# Variants of a minibinder against RlpA

The target is the endolytic peptidoglycan transglycosylase RlpA from Hyphomicrobiales.

Target sequence: MIRSTLGALAVLAWLAAAAQIARAETCRASFYGPESGHQTANGERFRPMGLSAAHRTLPFGTRLRVSANGRSVILRINDRGPFVRGRCIDLSLGAARALGIAGVAIVRLDHLH

Starting binder sequence: LNVGPRTIRRIIRLMMKTWGKPNNEDGLKAMAGAEITLVAVLPAEDPDDVLLKIKFEDPSGIYMTPYFDVPREEFLEALQ

Backbone model:
């Protein structure tokens, strides 16, 4: 237990600042197209040229700004996965093309309201 | 690939052990009642893993085919 009130407040402020910087999520992304099936995990028809993505844990309907190659798109989580080590998001083919992604790439994810 | 229902259940258990269960009700619902088949076993990026292609197909024929990395040795055990 931290006994110094001043020390505890300084540590908490430091952790909060570090946590804010760490909120900027970067991760490895890939993409998928119509070969992956007819439906996304939330039950919608998969629209490969739409703006959507798969994520393991984000709620369906979560909106993200995804950035790569000096470009960004706004997309909606409607699917689950990828279940591949070292990847955090799989983009619809339409989203990948809008970002200039042709394979596995590093992207930045920013949550939107 | 033709594996029996028991082997499919062991593979699903391995997938859930490796990746956890879905975090929300809609993810669980999309998998409920689906026919599950092992479509392919592929090399994973990590040589200690294998990459599985799994098909989930509902009774109307609507399907999804996600990929899963799982530990190679545990996958081989699931096949026995």
């Amino acid at each position: 237990m931290i006994r110094s009130t001043l020390g505890a407040l300084a540590v908490l402020a430091w952790l909060a600042a570090a946590a804010q910087i760490a909120r900027a999520e970067t991760c490895r992304a890939s993409f998928y197209g119509p070969e992956s099936g007819h439906q996304t995990a939330n039950g919608e028809r998969f629209r490969p040229m739409g703006l959507s993505a798969a994520h393991r844990t984000l709620p369906f309907g979560t909106r993200l700004r995804v950035s790569a190659n000096g470009r960004s798109v706004i997309l909606r989580i409607n699917d689950r996965g990828p279940f591949v080590r070292g990847r955090c998001i799989d983009l619809s083919l339409g989203a990948a093309r809008a970002l200039g992604i042709a394979g596995v790439a590093i992207v930045r994810l920013d949550h939107l309201h | 690939l033709n594996v029996g229902p028991r082997t499919i259940r062991r593979i699903i258990r391995l997938m859930m052990k490796t990746w956890g269960k879905p975090n929300n009700e809609d993810g669980l619902k999309a998998m409920a009642g689906a026919e599950i088949t092992l479509v392919a076993v592929l090399p994973a990026e990590d040589p200690d893993d294998v990459l599985l292609k799994i098909k989930f197909e509902d009774p109307s024929g609507i399907y999804m085919t996600p990929y899963f990395d799982v530990p190679r040795e545990e996958f081989l055990e699931a096949l026995q």

Every structure and outcome here is a computed view of the interface, not a laboratory measurement.

## D69→R

Q: What would you expect the binder mutation D69→R to do to the strength of binding, if anything?

A: Probably weaken it greatly relative to the starting design, our baseline. Binder D69 pairs its backbone with target F83, rests against target V84 and hydrogen-bonds to the backbone of target R85. With arginine, the binder has no reliable predicted placement. Arginine likely forfeits the carboxylate's hydrogen bond while bringing positive charge beside target R85.

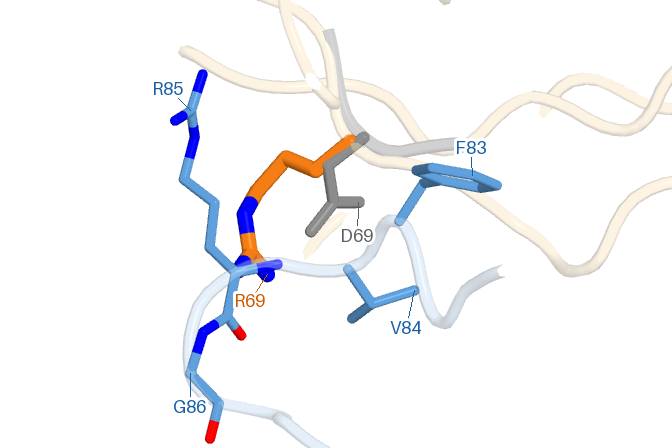
D69→R laid onto the baseline pose near target F83, V84 and R85, with the old side chain gray, the new one orange and target residues blue. Throughout, dashed lines are the polar contacts of just the one model drawn; only those that persist from model to model count as bonds in the text.

## F68→I

Q: Should F68→I be considered a gain-of-binding variant?

A: No, it is predicted to lose binding. F68, on the binder's third strand, lies against target F83, and the variant cannot be placed with confidence. A smaller, branched side chain may be a poor substitute for contact between two aromatic rings.

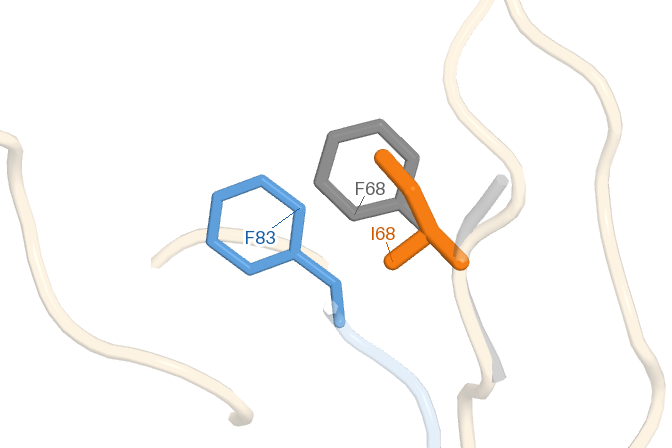
F68→I beside target F83.

## A30→Q

Q: Suppose A30→Q is introduced into the binder. What happens to its binding?

A: Probably little change at all, and the baseline keeps alanine. A30, in the binder's second helix, sits against target A41, whereas glutamine only grazes target N42 and G43. The longer side chain seems to be accommodated without adding anything useful.

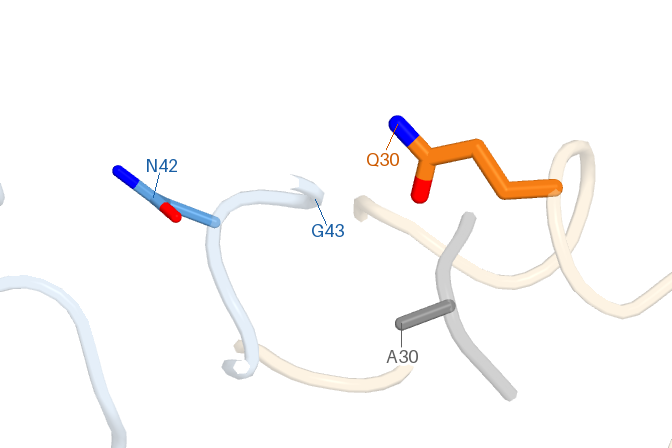
A30→Q near target N42 and G43, with the old binder laid onto the new pose.

## Y67→I

Q: Quick check on Y67→I: gain, loss, or wash?

A: A large predicted loss. Y67, on the binder's third strand, only brushes target F83 and V84, yet isoleucine leaves no dependable model of the complex. Such light contacts do not explain so large an effect.

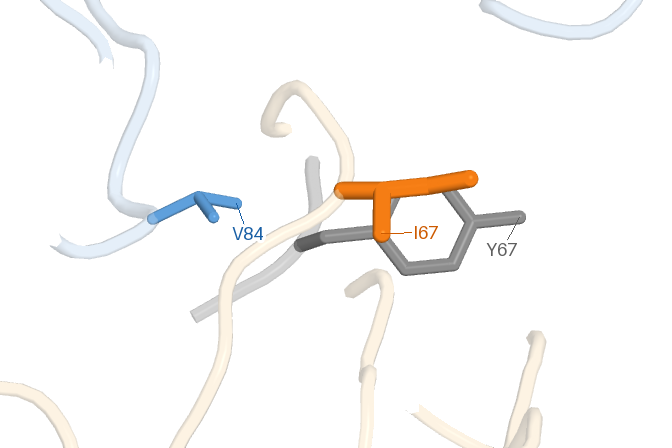
Y67→I beside target V84.

## M64→F

Q: How would you expect M64→F to affect binding strength, if at all?

A: It probably weakens it. M64, on the binder's third strand, fits against target loop residues Q39 and T40. With phenylalanine the binding arrangement becomes uncertain. Both side chains are hydrophobic, so shape may matter: methionine can bend along the loop where a rigid ring cannot.

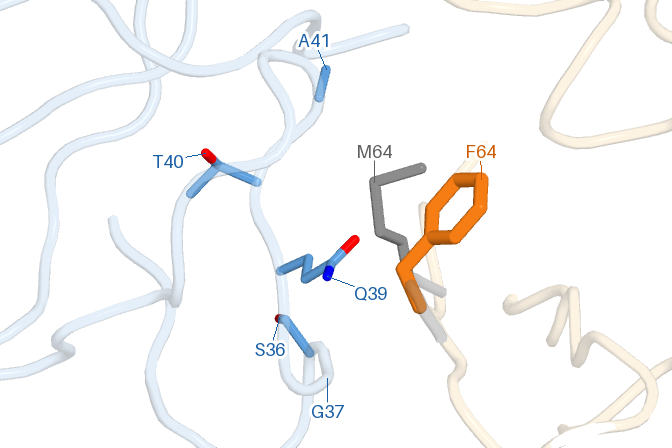
M64→F with target S36, G37, Q39, T40 and A41.

## W19→F

Q: Does W19→F count as a gain-of-binding variant?

A: No, predicted binding falls sharply. From the binder's first helix, W19 spans target R56, F83, V84 and R85. The phenylalanine variant has no trustworthy placement. Tryptophan offers a broad face to both hydrophobic groups and arginine side chains, and a single ring probably covers too little of this patch.

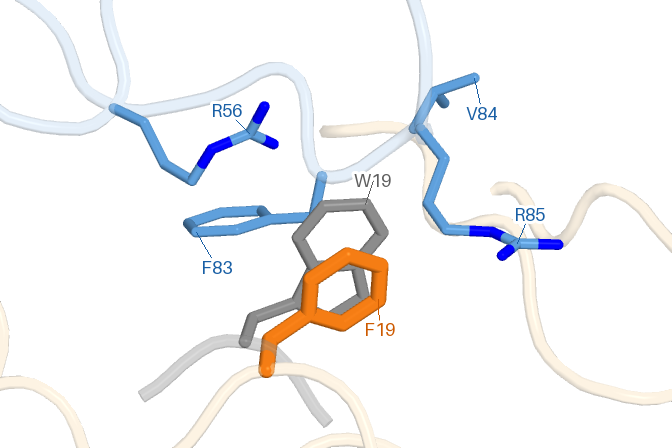
W19→F among target R56, F83, V84 and R85.

## L51→V

Q: Suppose the binder carries L51→V. What becomes of its binding?

A: It is expected to weaken. L51, on the binder's second strand, makes only glancing contact with target V84, and with valine the complex is modelled without confidence. That contact explains little, though leucine might help support the binder's own fold.

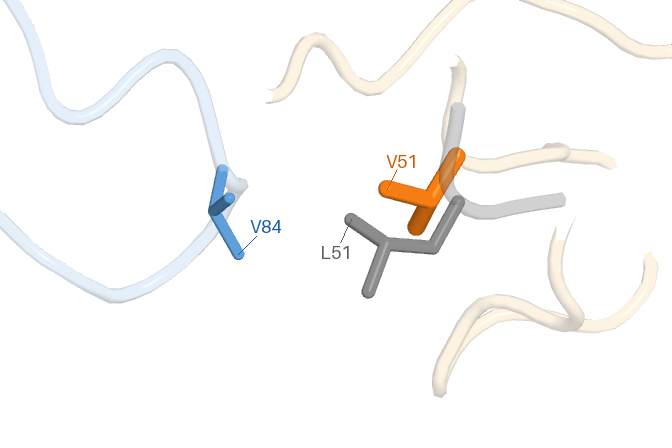
L51→V near target V84.

## D69→V

Q: Quick check on D69→V: gain, loss, or wash?

A: A large loss in the prediction. Binder D69 lies along target F83, V84 and R85, but the valine variant finds no convincing position. Since neutral valine also fares badly, charge repulsion cannot be the whole story at this site. Both replacements lack a side chain that can accept a hydrogen bond from the backbone of target R85, a likely common cause.

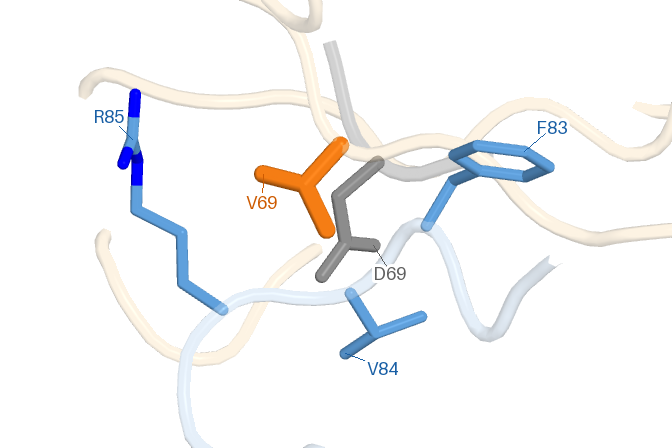
D69→V beside target F83, V84 and R85.

## Y63→V

Q: What, if anything, would you expect Y63→V to do to binding?

A: Probably weaken it severely. Y63, on the binder's third strand, covers target G37 and H38 and forms a backbone hydrogen bond with the latter. Valine leaves the binder's position in doubt. It has the same backbone groups, which suggests that the ring's packing helps hold this pairing together.

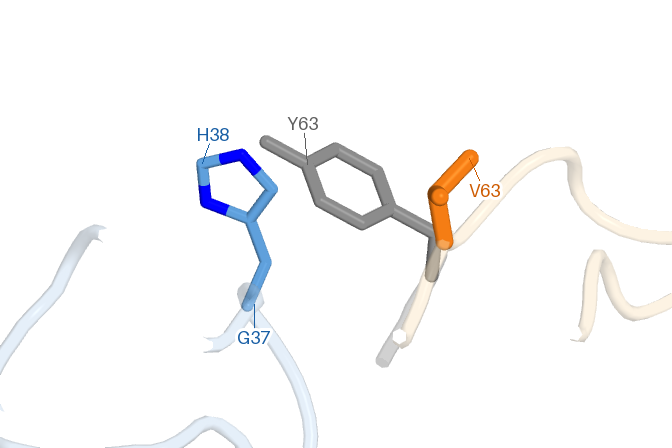
Y63→V beside target G37 and H38.

## G27→I

Q: Should G27→I be considered a gain-of-binding variant?

A: Yes, it is predicted to gain binding, and it becomes the baseline. G27, in the binder's second helix, scarcely reaches target F60, whereas isoleucine nestles against target R80 and F83. Binder N23 also gains contact with target R56, and binder D26 forms a salt bridge with target R80. The added hydrophobic bulk plausibly fills a gap and seats the helix better.

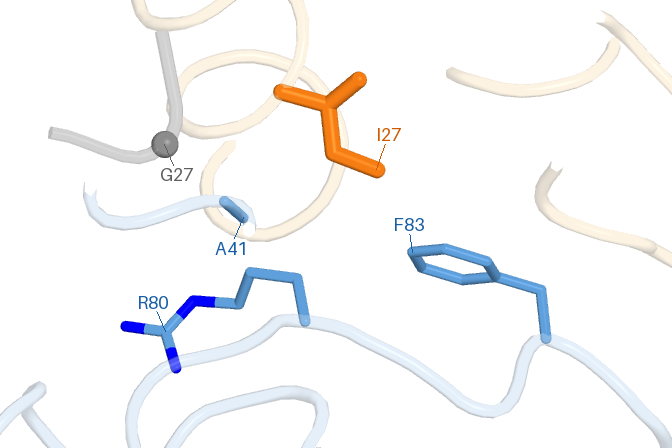
G27→I near target A41, R80 and F83, with the old binder laid onto the new pose.

## M31→E

Q: Suppose M31→E is added to this baseline. What happens to binding?

A: It is predicted to weaken, so methionine stays. Binder loop residue M31 lightly touches target Q39, while glutamate makes no lasting target contact. Binder N23 also loses its contact with target R56, and binder Y63 loses a backbone hydrogen bond to target H38. A charge here may unsettle the surrounding fit.

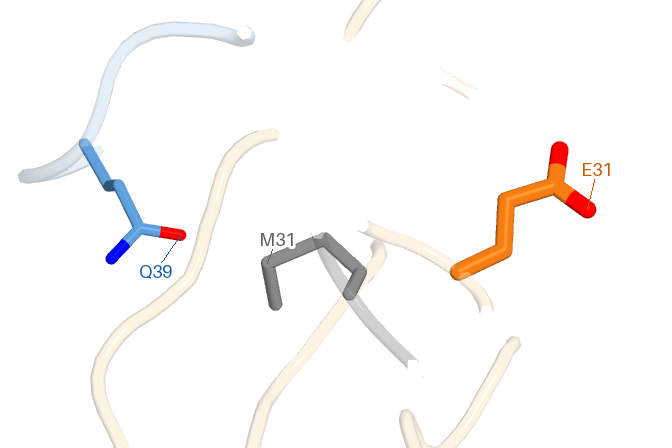
M31→E near target Q39.

## W19→Y

Q: Gain, loss, or wash for W19→Y?

A: A large predicted loss. Binder W19 lies across target R56, F83, V84 and R85, and tyrosine, like phenylalanine, yields no reliable complex. Neither single ring suffices, with or without a hydroxyl, which points to a need for tryptophan's size and shape.

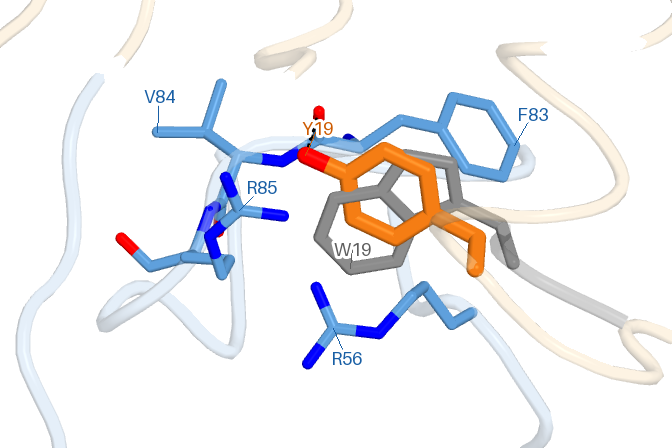
W19→Y among target R56, F83, V84 and R85.

## G33→E

Q: What would you expect G33→E to do to the strength of binding?

A: Probably weaken it greatly. Binder loop residue G33 has no consistent contact with the target, yet the variant cannot be confidently positioned. The contacts offer no explanation. Glycine may permit a backbone turn that glutamate resists.

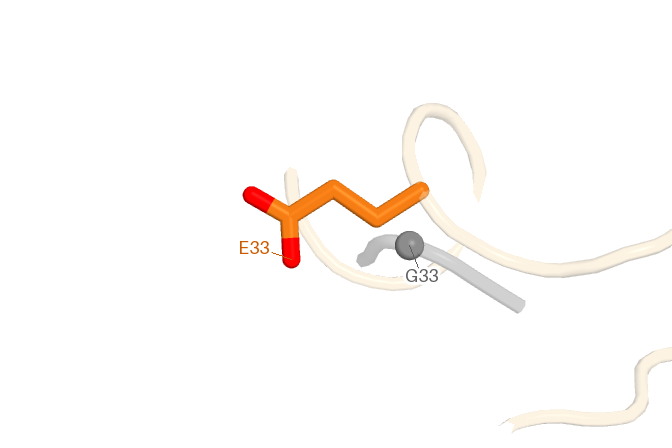
G33→E laid onto the baseline pose, with no target residue close enough to draw.

## P66→R

Q: Is P66→R a gain-of-binding variant?

A: Yes, the predicted gain is large, and the mutation joins G27→I in the baseline. P66, on the binder's third strand, makes no persistent target contact. Arginine forms a salt bridge with target D79 and a hydrogen bond to the backbone of target S36, although binder T65 gives up its side-chain bond to that backbone. The new charge pair probably helps, and removing proline may also relax the strand.

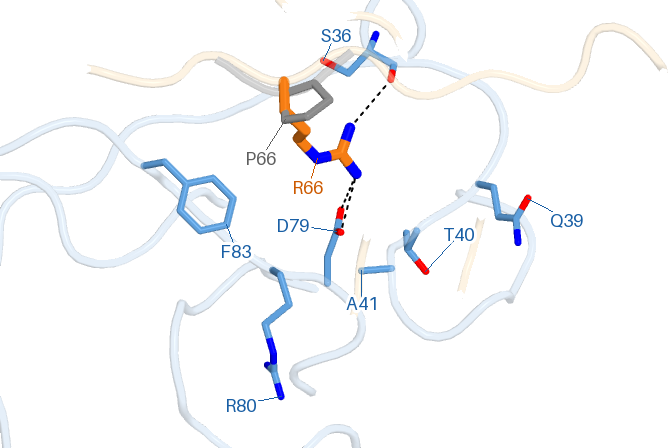
P66→R with surrounding target residues, including S36, D79, R80 and F83.

## M64→T

Q: Suppose M64→T is introduced. How does binding respond?

A: It is expected to weaken, and the baseline keeps methionine. Threonine trades packing against target Q39 and T40 for a hydrogen bond to the backbone of target S36, while binder R66 loses its own bond there. Together with M64→F, this suggests that the site prefers a long, flexible, nonpolar side chain.

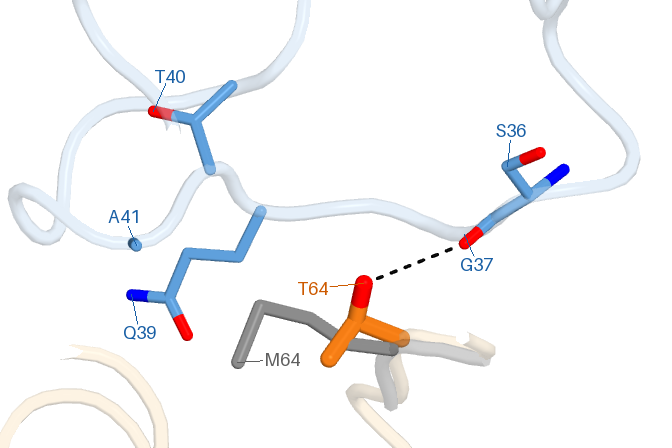
M64→T with target S36, G37, Q39, T40 and A41.

## N23→P

Q: Quick check on N23→P: gain, loss, or wash?

A: A predicted gain, carried into the baseline. N23, in the binder's second helix, contacts target R56 and F83. Proline instead rests against target R80 and F83, and binder I62 picks up contact with target H38. Proline's compact ring may suit this surface while stiffening the early part of the helix.

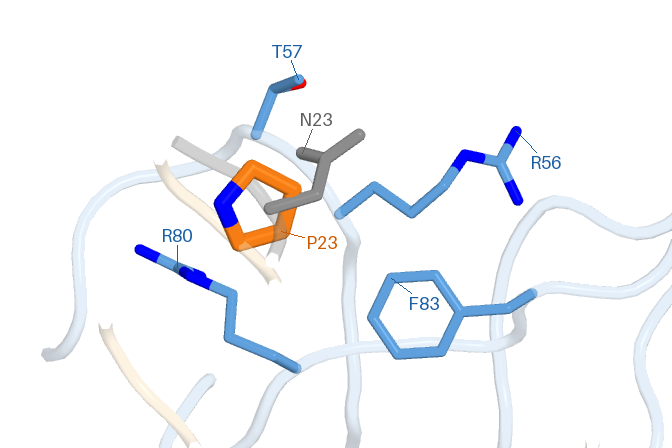
N23→P near target R56, T57, R80 and F83.

## T65→V

Q: What would you expect T65→V to do to binding, if anything?

A: Probably nothing, so threonine stays. At this position on the binder's third strand, both residues lie against target S36 and form a backbone hydrogen bond with it. Their shapes are similar, and the hydroxyl appears dispensable in this baseline, where its bond to the target is already gone.

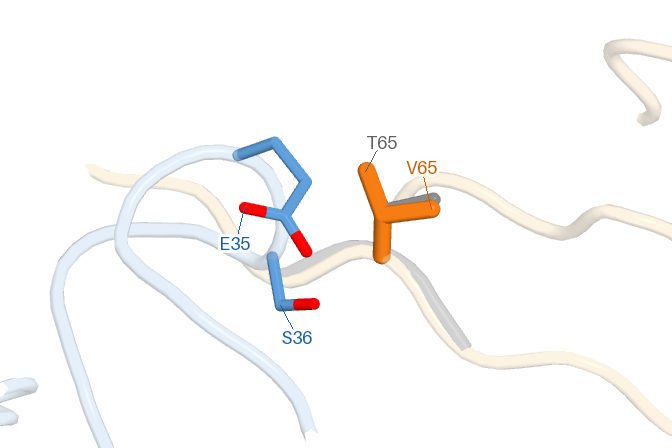
T65→V beside target E35 and S36.

## The best design and what RlpA favors

The highest-ranked design combines N23→P, G27→I and P66→R, and its confidently modelled interface ranks far above the starting one.

Its sequence: LNVGPRTIRRIIRLMMKTWGKPPNEDILKAMAGAEITLVAVLPAEDPDDVLLKIKFEDPSGIYMTRYFDVPREEFLEALQ

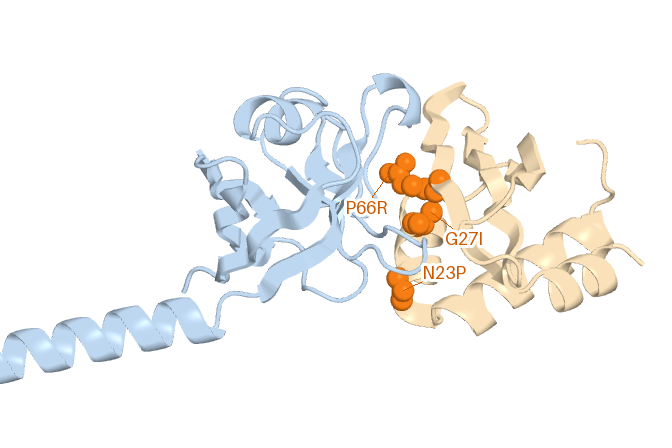
The whole final complex, with the target pale blue, the binder pale orange and the side chains at N23→P, G27→I and P66→R as orange spheres.

The predictions favor a binder that surrounds target F83 and its loop neighbors with aromatic and nonpolar side chains. On the binder, that means tryptophan at 19, proline at 23, isoleucine at 27 and phenylalanine at 68.

They also favor a third strand whose backbone bonds to target H38, S36 and F83 through binder positions 63, 65 and 69. The preferred side chains along it are tyrosine at 63, flexible methionine at 64, arginine at 66 to meet target D79, and aspartate at 69 to bond with the backbone of target R85. Other modelled salt bridges join binder D26 to target R80, binder E45 to target R28 and R87, and binder D49 to target R85, though no variant tests them directly.

Binder position 30 tolerates glutamine, and 65 tolerates valine. The predictions argue against smaller rings at 19, branched aliphatic replacements for the aromatics at 63, 67 and 68, a rigid ring or short polar side chain at 64, and removal of the carboxylate at 69. They also favor keeping binder M31, G33, L51 and Y67: a residue with little or no target contact is not necessarily free to change.